Fitting a nanobody to a DUF2116 family Zn-ribbon protein

The site on this target, a DUF2116 family Zn-ribbon domain-containing protein from Bacteroidota, poses a mixed chemical problem. Its strands expose aliphatic, aromatic and polar side chains side by side, and its loops carry both acids and bases. A binder has to cover the oily parts while finding partners for any polar groups it takes out of water.

The target sequence is: MDRKCPECGDVIHGREDKIFCSDQCRFQRHNRNKRRSEKTILDINKILRKNRRILQNLNPIGLTAVRREILTRQGFDFNFFTHQYVTQKGNYYYFCYEYGYAYAEKEKINVVTWQEYMNQQLVRYQITIDDPETNRP

The starting binder, a 118-residue nanobody, is: QVQLVESGGGLVQPGGSLRLSCVDSRSLISIYFNNWYRQAPGKERELVAALLIDGNTKYADSVKGRFTISRDNAKNTVYLQMRDLKPEDTAVYYCNLPTLDDIDNSPWGQGTQVTVSS

Modelled complex:
């Protein structure tokens, strides 16, 4: 009736309530479980960070218009953004953190930056996004 | 029914200064980009200065260090302070204040003439 360590499979010696053969195995199982539970979060953040970097690099002055193809060629993924900003006339802007975009005519994309006044739409979440130019060294 | 009114132009000698004003009937809080353009005779309209609502600025290389764009929210007015004016700065100056709803088709005013000559 030997009890086996769930991490390494070795026989467990000692108290009946001991689960792992050692502290090392207990820590390894804990770290493995933590890494597994966070993997999806980290994977999605990789996509969002790539999208953010693409928008940042295309928009050095705070507004630019580019063909949709330019974004696609750099690997931009239009399925992933963090939030929306809706204008007074109901036009949608999609943001990857502080850099955003909107669809325009002739297969163009308007690339924009978050502005302090837009935080009005985030008040209920108690989140403030800083203007990227305010944060530059 | 957006109306943009530029003013403050005139005739000035080289090395002189002028301050241009742009008044818009809309609230400036919704303006995404505050721009000054100029157009000299026979040339295309060119961006001179740009200001985001939170103070970030860009300038054409030809005016860096001489021109300053600014905004007074209490007066709903955008300014272009021009110093050390040169004959090459002679043009009609236009403001252009796009919102996120009209970025592609923001309206133009009639402009204000700046003439730099001795």

None of these binders has been made or assayed, so every structure and outcome here is a computed prediction. Numbering runs sequentially along each chain and follows no antibody scheme. Each variant is compared with the parent, meaning the best design so far.

At the start, the binder's CDR3 loop lies across the target's strands, its CDR1 reaches target L63, and its CDR2 meets target residues that include Q115, Y117 and D131.

Q: Might the I31V variant be expected to bind the target more poorly?

A: No; predicted binding is similar. Binder I31, in CDR1, only grazes target Y117, and valine does the same. Removing one carbon from so marginal a contact seems to cost little. The parent keeps I31.

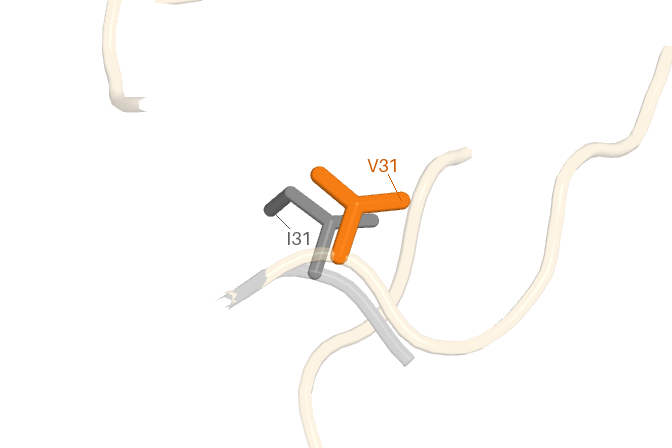
I31V, with the old side chain gray and the new one orange; target residues, blue in these close-ups, are too distant to be drawn here. Here and below, any dashes link polar atoms that lie close in one sampled model; the description keeps to bonds found in a majority of the models.

Q: True or false: D54F strengthens predicted binding.

A: False; predicted binding gets weaker. Binder D54, in CDR2, lies against target D131, so removing its negative charge could relieve a repulsion. With phenylalanine, however, the model cannot place the binder reliably. A large nonpolar ring may be a worse fit for this polar patch than a small acid. D54 stays.

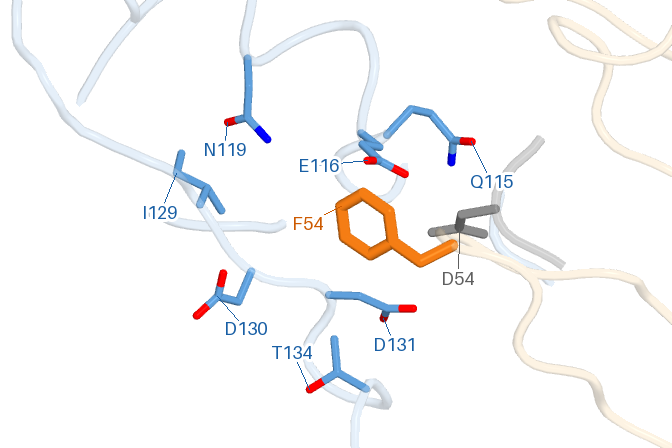
D54F, with target residues including Q115, E116, D130 and D131.

Q: What is your best estimate of whether S30N strengthens, weakens or preserves binding?

A: It preserves binding, by this prediction. Binder S30, in CDR1, has no lasting contact with the target. Asparagine just brushes target Q88, while binder D54 loses its contact with target D131. Neither change appears to matter much, and the parent keeps S30.

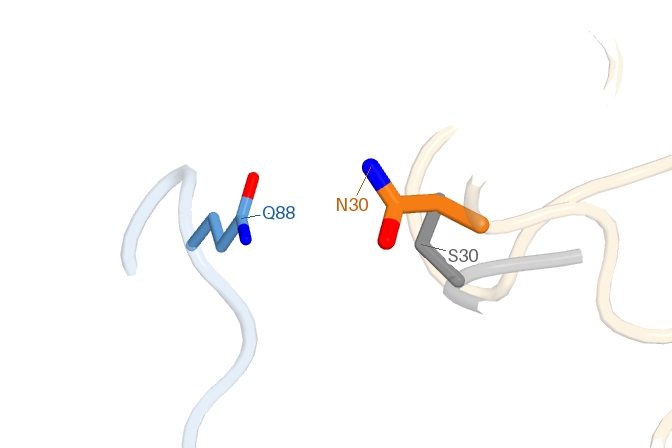
S30N, with target Q88.

Q: Can I order L100T without worrying about losing binding?

A: No, binding is predicted to drop sharply. Binder L100, in CDR3, nestles among target Y85, T87, Y93, V112 and M118, and its backbone hydrogen-bonds to Y93. The threonine variant has no dependable bound arrangement. Being shorter and partly polar, threonine probably leaves this largely hydrophobic pocket underfilled. L100 stays.

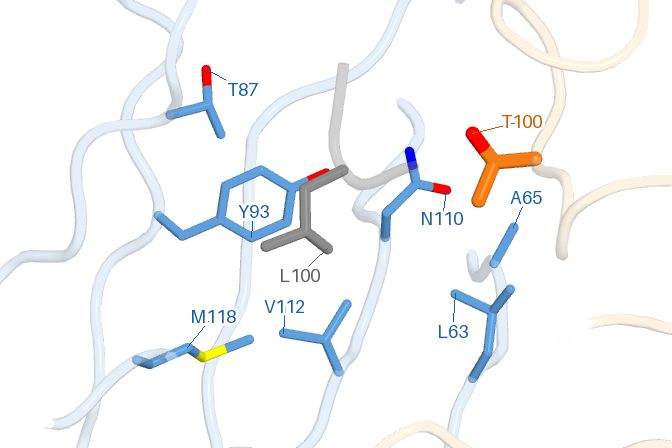
L100T laid onto the parent's pose, with target residues including L63, T87, Y93, V112 and M118.

Q: Might F33R be expected to bind more poorly?

A: Yes, poorer binding is expected. Binder F33, in CDR1, rests on target L63, and with arginine the binder's position becomes uncertain. A leucine offers nothing to compensate a positive charge, which may explain why the aromatic ring does better. F33 stays.

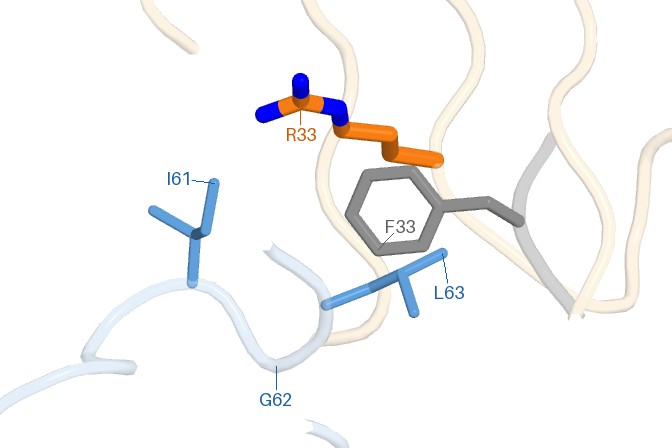
F33R, with target I61, G62 and L63.

Q: True or false: L52T strengthens predicted binding.

A: True, predicted binding improves. Binder L52, in CDR2, only skims target I61 and G62, whereas threonine sits properly against I61. Nearby, binder D54 gains contact with target Q115 and a hydrogen bond to the backbone of target E116, although binder L100 loses touch with target M118. The shorter side chain may let CDR2 settle closer. L52T becomes the parent.

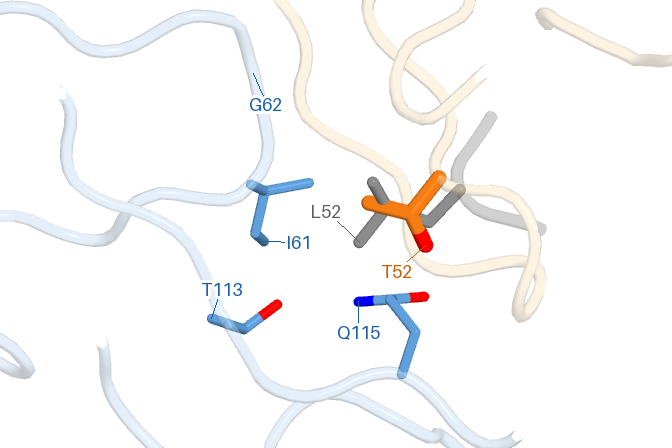
L52T, with target I61, G62, T113 and Q115.

Q: Would you estimate that L100Y strengthens, weakens or preserves binding?

A: It weakens binding greatly, by this prediction. In the current parent, binder L100 lies against target Y85, T87 and Y93 and keeps its backbone hydrogen bond to Y93. Tyrosine yields no trustworthy complex. Since the smaller threonine also fares badly, the pocket seems to select for shape as well as hydrophobicity, and a rigid ring with a hydroxyl may not fit. L100 stays.

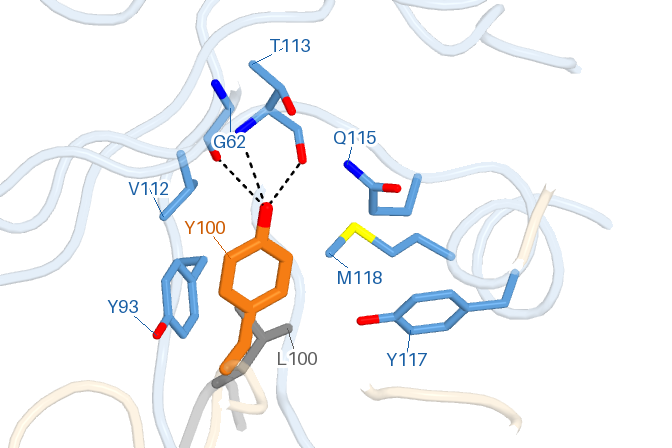
L100Y, with target residues including Y93, V112, Y117 and M118.

Q: Can I order F33D and expect to keep binding?

A: No, a large loss is predicted. Binder F33 now covers target I61, G62 and L63, and with aspartate the model finds no convincing way to dock. Both charges have now done worse than phenylalanine, suggesting that this patch needs nonpolar cover. F33 stays.

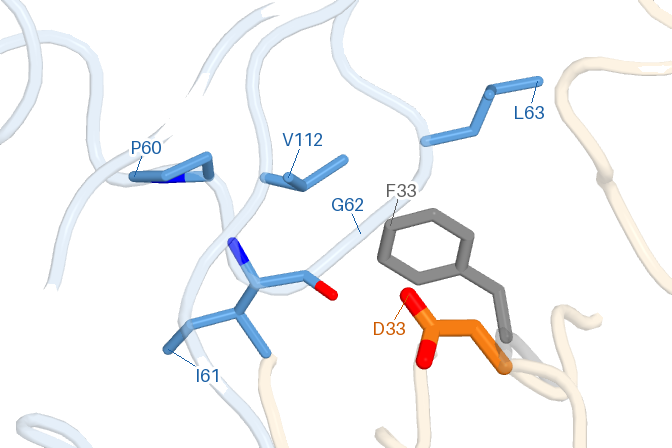
F33D laid onto the parent's pose, with target residues including I61, G62, L63 and V112.

Q: Might D101S be expected to bind more poorly?

A: Yes, much poorer binding is expected. Binder D101, in CDR3, hydrogen-bonds to target T87, N91 and the backbone of K89, and lies against T87 and K89. The serine variant cannot be positioned with confidence. A short, neutral hydroxyl probably cannot replace a carboxylate that accepts hydrogen bonds from several directions beside a lysine. D101 stays.

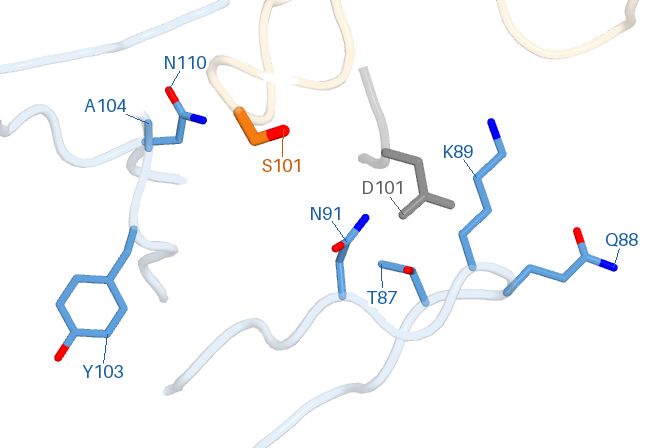
D101S laid onto the parent's pose, with target residues including T87, Q88, K89 and N91.

Q: True or false: I53P strengthens predicted binding.

A: True, and the predicted gain is large. At binder position 53, in CDR2, isoleucine and proline both lean on target Q115 and Y117, but the binder as a whole shifts. Binder F33 gains contact with target Q115, and binder L47 and A50 meet target I61. Binder Y32 gives up its contacts with target V112 and Q115 and its hydrogen bond to the backbone of T113.

Proline restricts the backbone, so it may hold CDR2 in a shape that seats the whole binder better. The new parent is L52T/I53P.

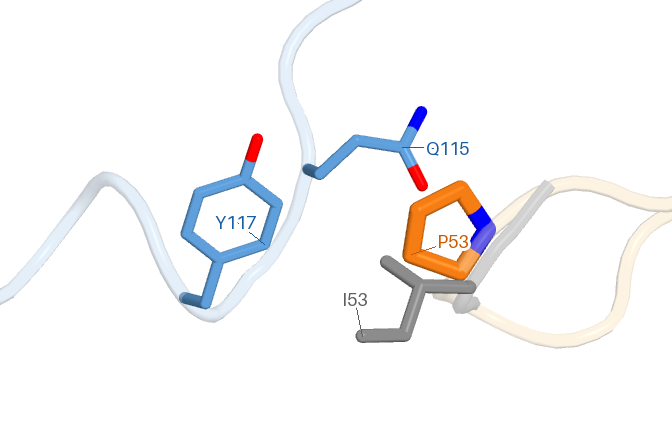
I53P, with target Q115 and Y117.

Q: What is your best estimate of whether F33S strengthens, weakens or preserves binding?

A: It weakens binding severely, by this prediction. In the shifted pose, binder F33 spans target G62, L63, V112 and Q115. With serine, no reliable complex emerges. Serine is uncharged, so charge cannot be the whole problem at this position. All the replacements tried lack the ring's broad nonpolar surface, which is the likelier common cause. F33 stays.

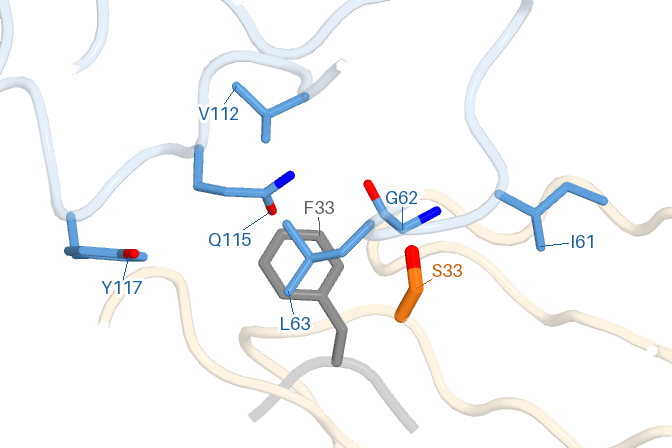
F33S, with target residues including G62, L63, V112 and Q115.

Q: Can I order D101Q without worrying about losing binding?

A: No, predicted binding falls steeply. Binder D101 still hydrogen-bonds to target T87 and N91 and rests beside K89, while glutamine leaves the binding geometry unresolved. Glutamine can form hydrogen bonds, but it is longer and neutral. Taken with serine, this suggests a need for aspartate's charge, its reach, or both. D101 stays.

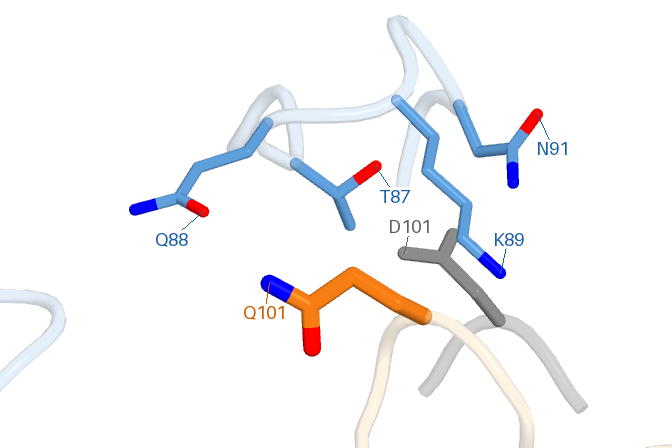
D101Q, with target T87, Q88, K89 and N91.

Q: Might I31T be expected to bind more poorly?

A: No; it is predicted to bind better. Binder I31 now lies against target Y117, and threonine keeps that contact, so the contacts do not explain the gain. Threonine retains a branched shape, and its hydroxyl may suit a partly exposed edge. The similarly sized valine made no clear difference, but in an earlier parent and pose. The new parent is I31T/L52T/I53P.

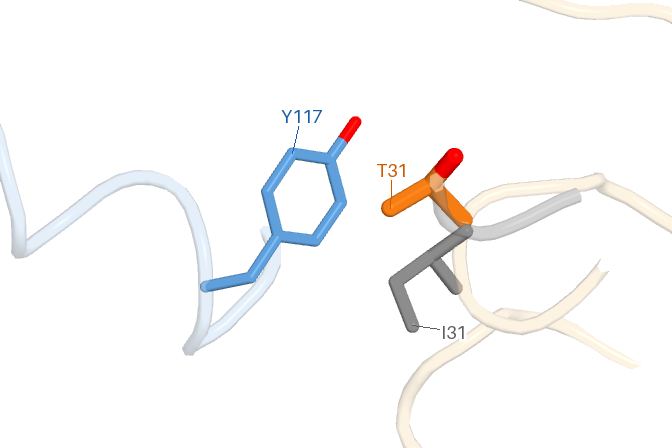
I31T, with target Y117.

Q: True or false: T99V strengthens predicted binding.

A: False; predicted binding gets far weaker. Binder T99, in CDR3, makes only glancing contact with target L63, yet with valine the model cannot settle on a placement. That slight contact does not account for the loss. Valine swaps a hydroxyl for a methyl, so the hydroxyl may help shape the loop that presents binder L100 and D101. T99 stays.

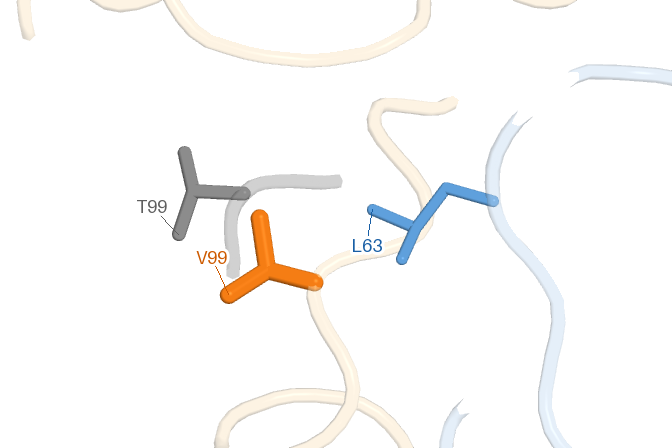
T99V laid onto the parent's pose, with target L63.

Q: Would you estimate that P53Q strengthens, weakens or preserves binding?

A: It weakens binding by a wide margin, on this prediction. Binder P53 touches target Q115 and Y117. Glutamine keeps the Y117 contact and adds a hydrogen bond to it, but leaves Q115. Binder K58 gains contact with target E133, while binder T31 loses target Y117, binder D54 loses its packing against target E116, and binder N56 loses its hydrogen bond to target D131.

Proline now outperforms both isoleucine and glutamine, consistent with loop shape mattering more here than an added hydrogen bond. P53 stays.

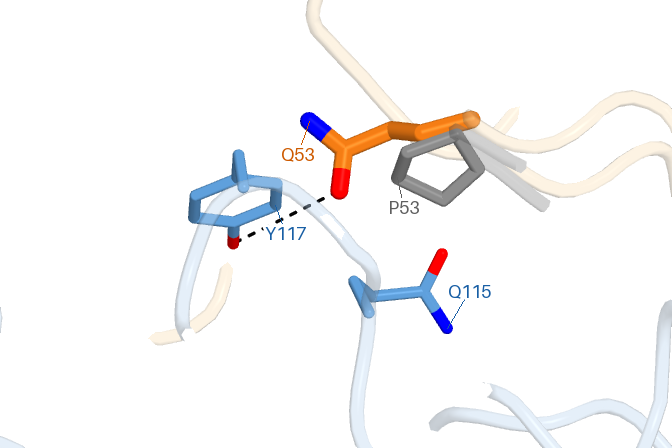
P53Q, with target Q115 and Y117.

Q: Can I order K58V and expect to keep binding?

A: Yes, binding is predicted to hold steady. Binder K58, in CDR2, lies against target P60, near the like charge of target R136. Valine removes that charge and contacts target I61 instead. The changes may offset one another, or may simply be minor. The parent keeps K58.

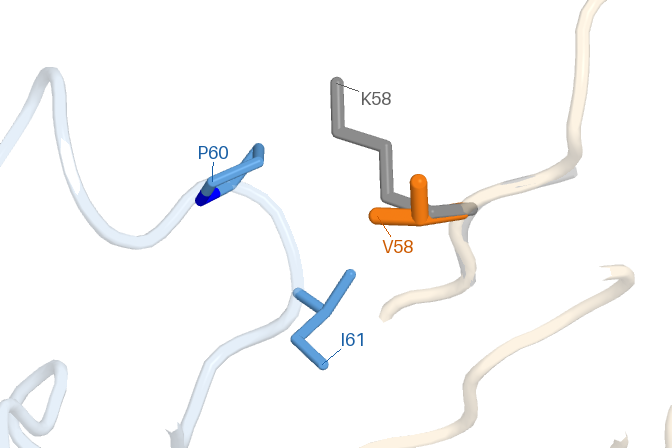
K58V, with target P60 and I61.

The best design overall is I31T/L52T/I53P, which has a confidently modelled interface and is predicted to bind far better than the start.

Its sequence is: QVQLVESGGGLVQPGGSLRLSCVDSRSLISTYFNNWYRQAPGKERELVAALTPDGNTKYADSVKGRFTISRDNAKNTVYLQMRDLKPEDTAVYYCNLPTLDDIDNSPWGQGTQVTVSS

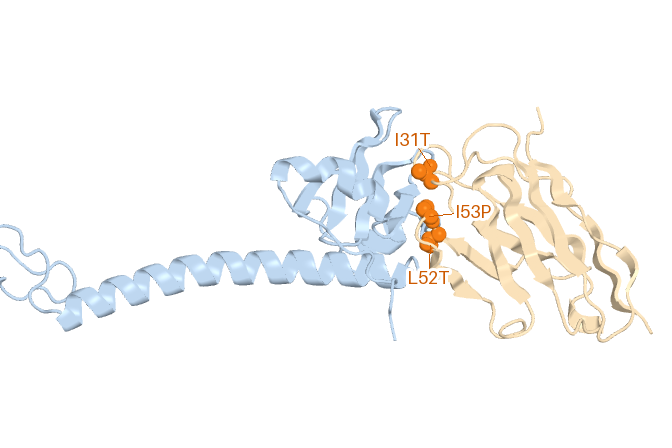
The final complex, with the target pale blue, the binder pale orange and the side chains that differ from the start as orange spheres.

For this target, the predictions favor a nonpolar core with well-matched polar partners at its rim. Binder position 100 wants a leucine-shaped side chain among target Y85, Y93 and V112, and position 33 wants a broad nonpolar ring over target L63 and V112. Position 101 favors aspartate, hydrogen-bonded to target T87 and N91 beside K89. In the final model, binder I103 adds cover over target L63 and binder D104 forms a salt bridge with target K108, though neither was varied.

Around this core, the predictions favor proline at binder position 53, against target Q115 and Y117, and threonine at 52 and 31. Positions 30 and 58 tolerate the substitutions tried. The changes to avoid are charged or small polar residues at 33, smaller polar or bulky aromatic ones at 100, neutral replacements at 101, a large ring at 54, glutamine at 53, and valine in place of T99, even though that threonine hardly meets the target.